Designing a minibinder against a DinB superfamily protein

The target is a DinB superfamily protein from Cytophagales.

Target sequence: MQNELPNLALLLQRSFKKNAWHGPSVRESLENLTPELAQKRIPGTHSIIELVAHMTSWRMFVVKRLQGDADFKVSDEANFPAATDWVATLNALEESHTQLMEALKSFPEHKLHETVPNASAPYSFYILLHGIVHHDLYHTGQIMLIRRAEL

Starting binder: MDLEELAEELKEFLERMYGPDIFKNPRLVEEYVAIHFEFMYGSGDGGPEEYRELLELMRELMQ

Modelled complex:
Amino acid sequence: MQNELPNLALLLQRSFKKNAWHGPSVRESLENLTPELAQKRIPGTHSIIELVAHMTSWRMFVVKRLQGDADFKVSDEANFPAATDWVATLNALEESHTQLMEALKSFPEHKLHETVPNASAPYSFYILLHGIVHHDLYHTGQIMLIRRAEL
Amino acid sequence: MDLEELAEELKEFLERMYGPDIFKNPRLVEEYVAIHFEFMYGSGDGGPEEYRELLELMRELMQ
Repeated sequence: MQNELPNLALLLQRSFKKNAWHGPSVRESLENLTPELAQKRIPGTHSIIELVAHMTSWRMFVVKRLQGDADFKVSDEANFPAATDWVATLNALEESHTQLMEALKSFPEHKLHETVPNASAPYSFYILLHGIVHHDLYHTGQIMLIRRAEL
Repeated sequence: MDLEELAEELKEFLERMYGPDIFKNPRLVEEYVAIHFEFMYGSGDGGPEEYRELLELMRELMQ
């Protein structure tokens, strides 16, 4: 019996909450961040708040595709949104996780290896779900780098 | 270089998630490159040159 979808759900949960695969989870990287620290960046790159908003945008892309919305797109403006309200940005990220876990519970496992509609390149839902985990952890690493620069 | 770092990070991620046998399936690896490119560049921010370069770097790493 294939247990791929429950294992993906566990991976998504761990990468977000704690005990992530490759270091701190998303939540762990954001612990005790003040609004002032969230505005910090490595020069020429994105700030922590912008990275979190970017992660949220792509998590919502995944949610919409899992729900069968083939036409949803992350616009240029939504790719790295201008975000200034740290509390609202954190709340949107948390809501994206709630919606992502709910969308996974409703997703039919037999479609897991079907191609995602209207993607920029051909990939399956299986790849999309692993891809969003990698994407979150990649940006978590950038957030940790910015935080370390403040020491 | 950023693309080299991304390729190394993606290779490490794929190895940890699937074991080294993933690299016996080059189509699957190319799908992971495609999704990473989409998240970073695909919604109108990235160019085909960066995508092609990332693909070439991944192919070299899969040897």

Every structure and binding outcome described here is inferred by computation, and none has been measured.

We begin with the binder change I35->L, in helix 3. The starting design has no reliable placement on the target, so we cannot say what I35 touches. Is this change bad news for binding? Yes, predicted binding suffers. The placement remains uncertain, leaving no contacts to explain why, and the starting design stays the current lead.

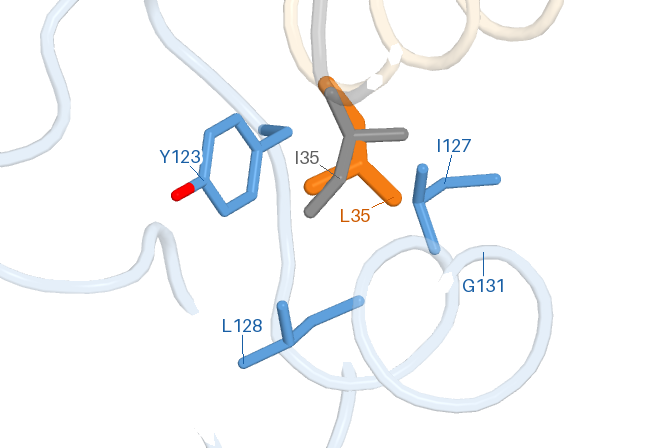
Binder change I35->L near target Y123, I127, L128 and G131, with the old side chain gray, the new one orange and target residues blue. These views use one predicted model apiece and draw its polar contacts as dashes; the text goes by what most predictions agree on, which may be fewer bonds.

Next come L6->M in helix 1 and F39->Y in helix 3, where the old contacts are equally unknown. In the computational model, does the pair tighten or loosen the complex? It loosens it. There is still no dependable pose, and we cannot tell which change is responsible.

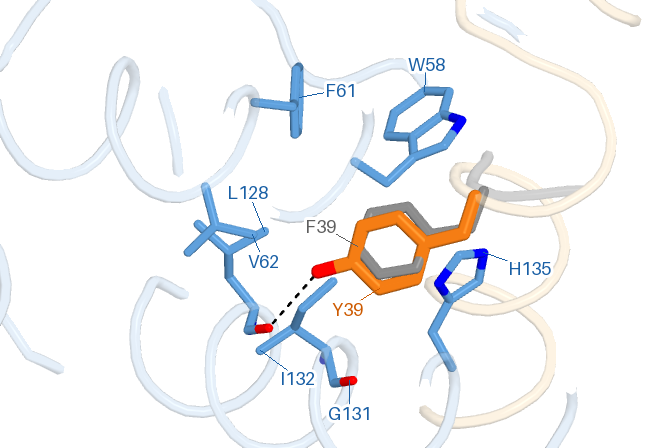
F39->Y, with target residues including W58, F61, I132 and H135.

Return to binder I35, its partners unknown, and try I35->H. Where does this variant land relative to the current lead? Below it, by prediction. A polar ring may be a poor substitute for a branched hydrocarbon, but without a trustworthy pose that is a guess.

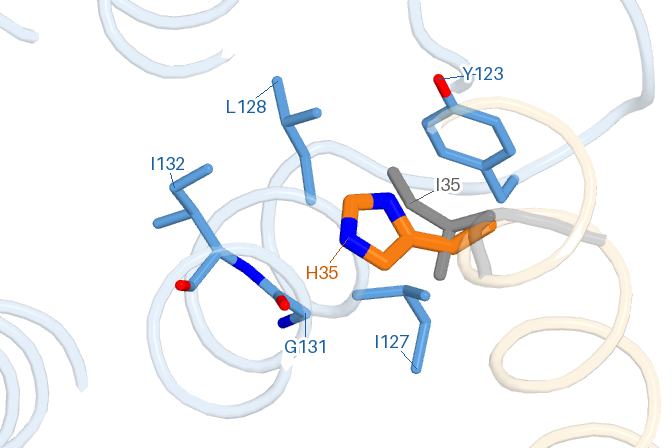
I35->H, with target Y123, I127, L128, G131 and I132.

Binder L10, in helix 1, also has no contacts we can assign. Would L10->T be a step backward? No, the prediction is more like standing still. The pose stays unresolved, and we keep the starting design.

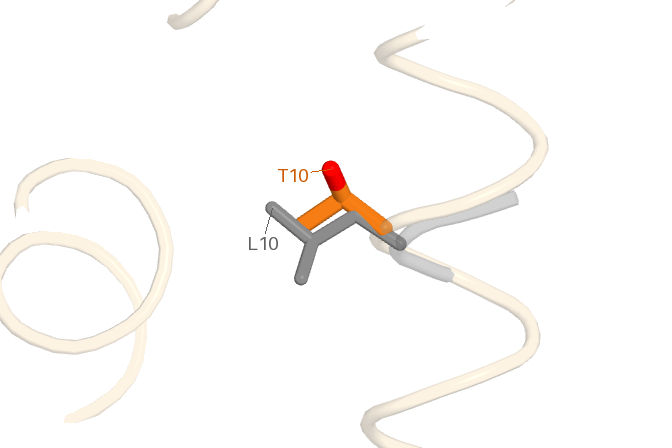
L10->T, with the old binder laid onto the new pose and no target residue near enough to draw.

Now take F13->I in helix 1 together with I35->V in helix 3, again with no known contacts beforehand. How do they change affinity? They probably raise it, and the predicted gain is large. The binder now has a definite pose: I13 rests against target H134, while V35 nestles among target Y123, I127, L128 and G131. Smaller hydrophobic side chains may let both helices settle closer, though neither change can be credited alone. This variant becomes the current lead.

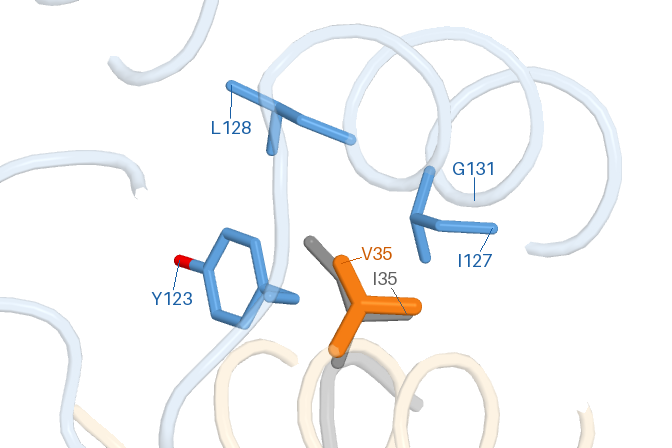
I35->V, with target Y123, I127, L128 and G131.

This round pairs V35->F with E38->M, both in helix 3. Binder V35 occupies the patch just described, while E38 lies against target F61 and hydrogen-bonds to target S120 and Y123. Does the pair strengthen the binder's hold? No, modelled binding gets much weaker, and the pose becomes uncertain again. Methionine cannot reproduce glutamate's hydrogen bonds, and phenylalanine may crowd the patch. Either could contribute, and both are dropped.

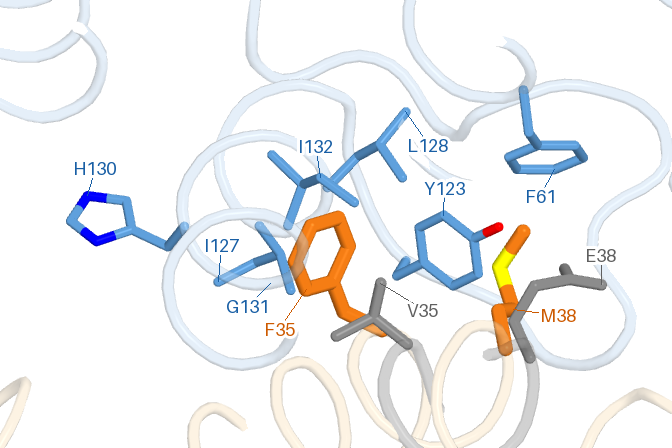
V35->F and E38->M laid onto the earlier design's pose, with target residues including F61, Y123, I127 and G131.

Binder L28 in helix 3 touches target I127, and binder Y51 in helix 4 touches target A121. Are L28->M and Y51->N together bad news for binding? Yes, predicted binding suffers badly. The variant cannot be placed reliably. Lost packing, against the target or within the binder, is a plausible cause, but we cannot separate the two changes.

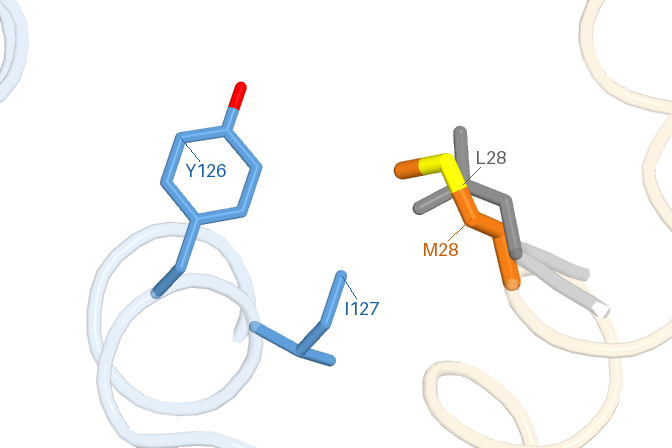
L28->M, with target Y126 and I127.

Binder E9, in helix 1, leans on target Y138. Does E9->D, which keeps the charge on a shorter side chain, tighten or loosen the modelled complex? It loosens it. D9 still reaches Y138, but binder R16 loses contact with target H22. Aspartate is less favorable in helices than glutamate, so it may unsettle helix 1. E9 stays.

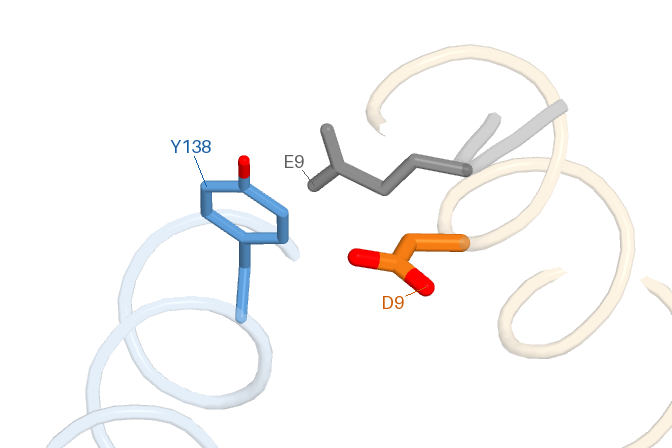
E9->D, with target Y138.

Binder F39 spreads across target W58, L128, G131, I132 and H135. Where does F39->I land relative to the current lead? Far below it in the predictions. I39 keeps only W58 and H135. Binder M40 gains contact with target H135, but binder R16 leaves target H22, and binder E38 loses its hydrogen bond to the backbone of target S120. Isoleucine, short and branched near the backbone, probably lacks the reach this site needs.

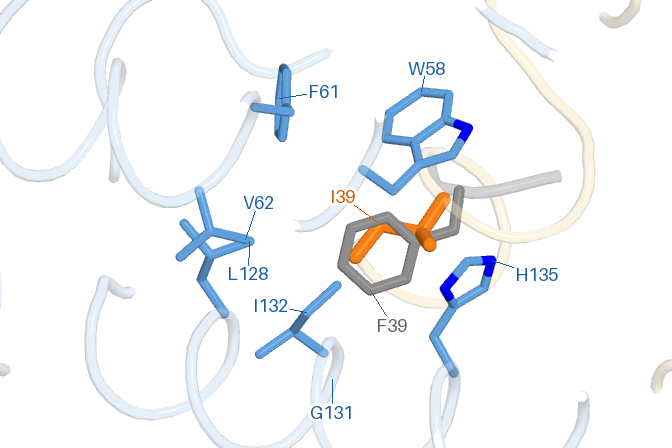
F39->I, with target residues including W58, L128, G131, I132 and H135.

In helix 3, binder E31 touches target Y123 and I127 and hydrogen-bonds to target S124. Would E31->Q be a step backward? No, it is a large predicted step forward. Of those partners, Q31 retains only I127. Elsewhere, binder I13 gains target L137 and Y138, and binder L14 gains target H134. Binder M1 and A34 lose target Y138 and A121 respectively, and binder H36 loses its hydrogen bond to H134. Removing a charge beside a hydrophobic surface may make burial cheaper and let helix 1 sit better. Q31 joins the current lead.

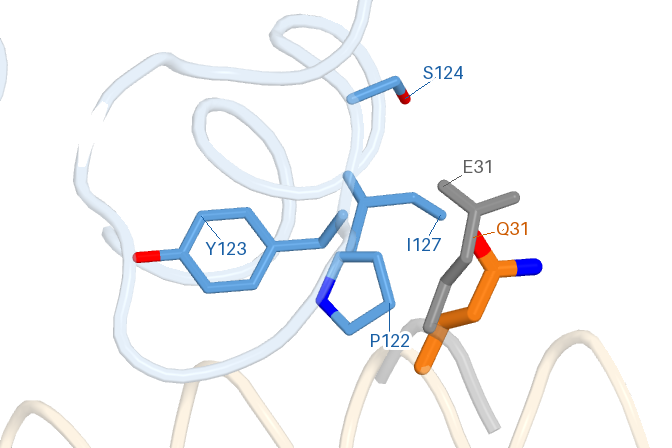
E31->Q, with target P122, Y123, S124 and I127.

Binder F39 now contacts target W58, F61, L128, G131, I132 and H135, and its backbone hydrogen-bonds to W58. How does F39->M change affinity? It probably raises it, according to the model. M39 touches W58, I132 and H135, with backbone hydrogen bonds to target H54 and W58, while binder R16 gains contact with target W21. Long, flexible methionine may reach where isoleucine cannot, while fitting more easily than a ring. We carry M39 forward.

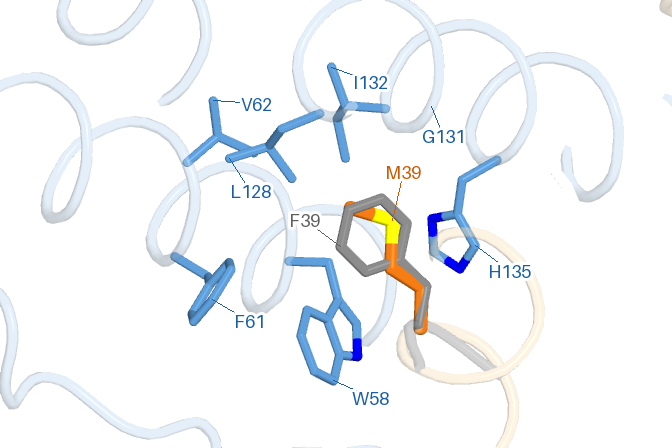
F39->M, with target residues including W58, F61, I132 and H135.

Binder Y41, in helix 3, only grazes target N79. Does Y41->F, which removes its hydroxyl, strengthen the hold? No, computed binding gets much weaker. F41 still grazes N79, and binder M39 gains target G131, but binder L10, R16 and M17 lose packing against target H134, W21 and L137 respectively. The local contacts do not explain so large an effect.

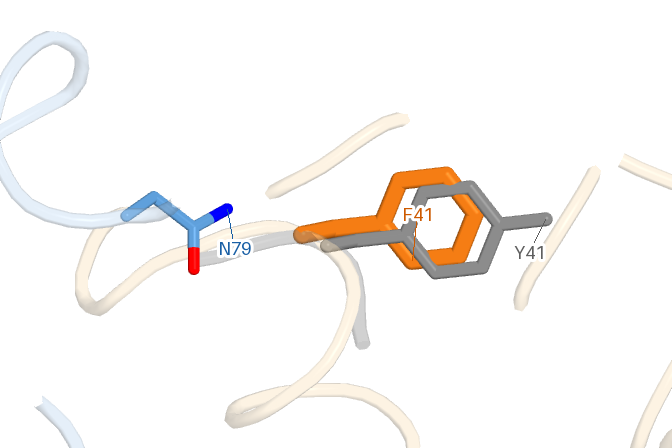
Y41->F, with target N79.

In helix 1, binder Y18 lies against target H130 and H134 and hydrogen-bonds to both. Is Y18->D bad news? Yes, predicted binding suffers greatly. D18 merely brushes H130, and binder L10, R16 and M17 lose the same contacts as in the previous round. Aspartate is probably too short to serve both histidines, and it has no ring to lay against them.

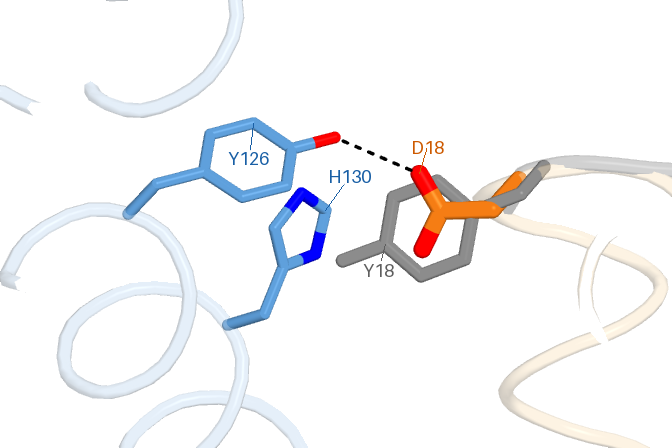
Y18->D, with the old binder laid onto the new pose, beside target Y126 and H130.

Binder Y32, in helix 3, meets target I127, H130 and H134. Does Y32->M tighten or loosen the modelled complex? It loosens it. M32 keeps the histidines but loses I127, suggesting that the broad ring spans this surface better. Y32 stays.

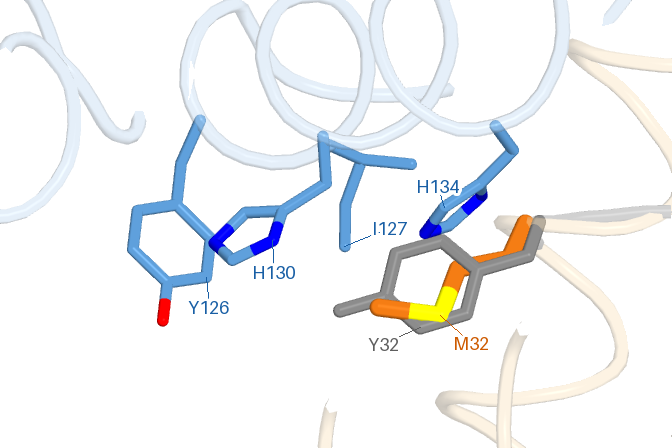
Y32->M, with target Y126, I127, H130 and H134.

Consider binder Y41 again, with its faint contact to target N79. Where does Y41->R land relative to the current lead? Far below it, the model predicts. R41 forms a salt bridge with target D76 and a hydrogen bond to the backbone of target V74, and its own backbone bonds to N79. Binder Q31 gains target Y123 and S124, and binder R16 shifts its packing from target W21 to H22, but binder L10 and L14 lose target H134. Both replacements of Y41 disturb helix 1 contacts, so tyrosine may help maintain the binder's shape or orientation.

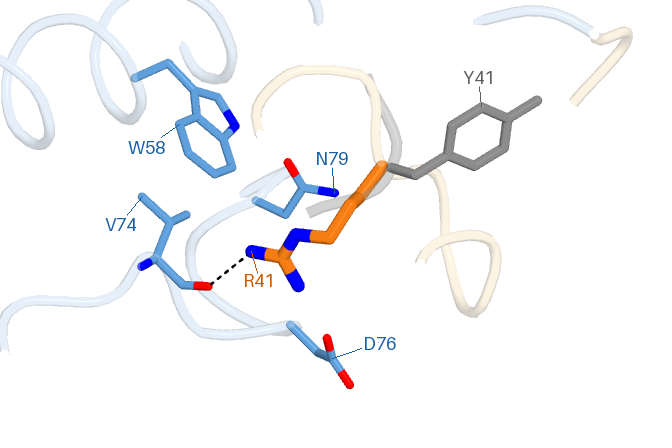
Y41->R, with target W58, V74, D76 and N79.

Binder D21 in helix 2 and G47 in a loop have no lasting contact with the target. Would D21->E with G47->F be a step backward? No, predicted binding roughly stands still. Neither new residue engages the target, which may explain the tie despite some shifting contacts elsewhere. Neither change is kept.

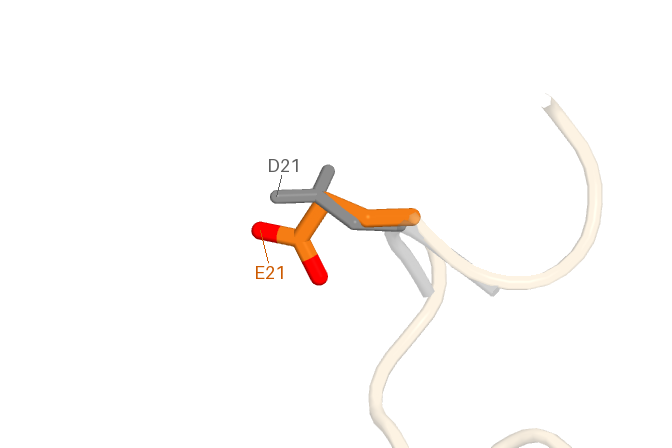
D21->E, with no target residue near enough to draw.

Binder H36, in helix 3, rests on target Y138. How does H36->F change affinity? It probably leaves computed affinity about the same. F36 adds target H134 and H135, and binder M39 gains target G131, yet the extra contact brings no clear benefit. The current lead keeps H36.

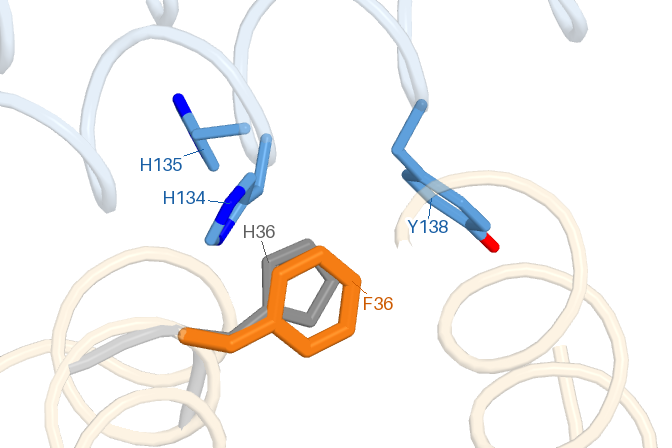
H36->F, with target H134, H135 and Y138.

Binder D45 sits in a loop with no regular target partner. Does D45->Y strengthen the hold? No, predicted binding gets weaker. Y45 finds no partner either, and binder L10 loses target H134. The contacts explain little, though aspartate may suit the loop's shape better.

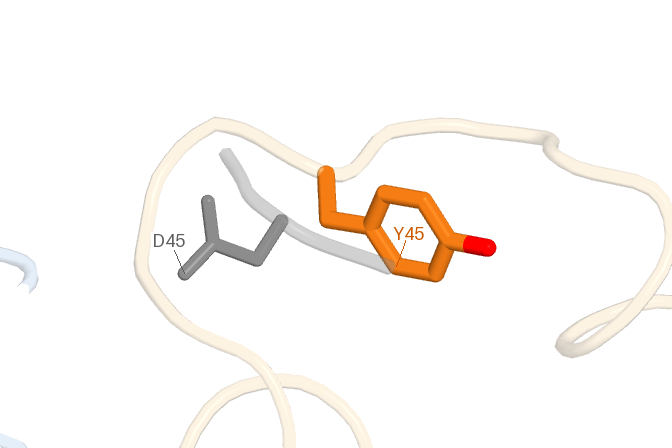
D45->Y, with the old binder laid onto the new pose and no target residue near enough to draw.

Binder V35 sits among target Y123, I127, L128 and G131. Is V35->F, on its own, bad news for binding? Yes, modelled binding suffers severely. F35 keeps the others but loses I127, and binder M39 loses target I132. Binder L10 and R16 lose packing against target H134 and W21, while binder R16 and M17 gain target H22. The ring probably demands more room than this patch offers.

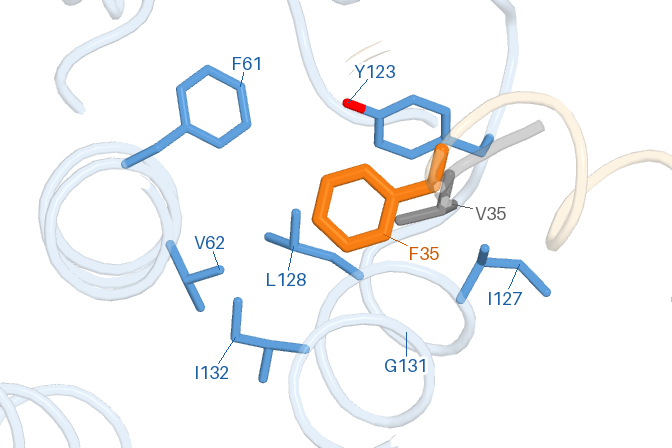
V35->F, with target residues including Y123, I127, L128, G131 and I132.

The best design overall carries F13->I, E31->Q, I35->V and F39->M. It is predicted to bind far better than the start, with a confidently modelled interface.

Final binder: MDLEELAEELKEILERMYGPDIFKNPRLVEQYVAVHFEMMYGSGDGGPEEYRELLELMRELMQ

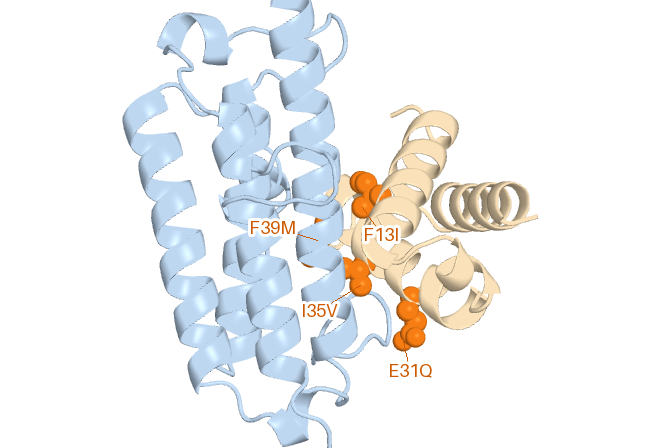
The whole final complex, with the target pale blue, the binder pale orange and side chains that differ from the start as orange spheres.

So what does this target want from a binder? The predictions favor an interface carried by helices 1 and 3. On helix 3, they favor compact valine at 35, against target Y123, I127, L128 and G131, and flexible methionine at 39, reaching target W58, I132 and H135. They prefer neutral glutamine to glutamate at 31, and tyrosine to methionine at 32. Binder E38 supplies hydrogen bonds to target S120 and Y123, although it is never tested alone, and position 36 accepts histidine or phenylalanine.

On helix 1, the favored design lays hydrophobic I13 and M17 against target H134 and L137, keeps glutamate at 9 beside target Y138, and uses Y18 to hydrogen-bond to target H130 and H134.

The predictions argue against leucine, histidine or phenylalanine at binder position 35, isoleucine at 39, and aspartate at 9 or 18. They also favor keeping binder Y41 and D45, whose replacements fare worse even though these residues have little or no contact with the target.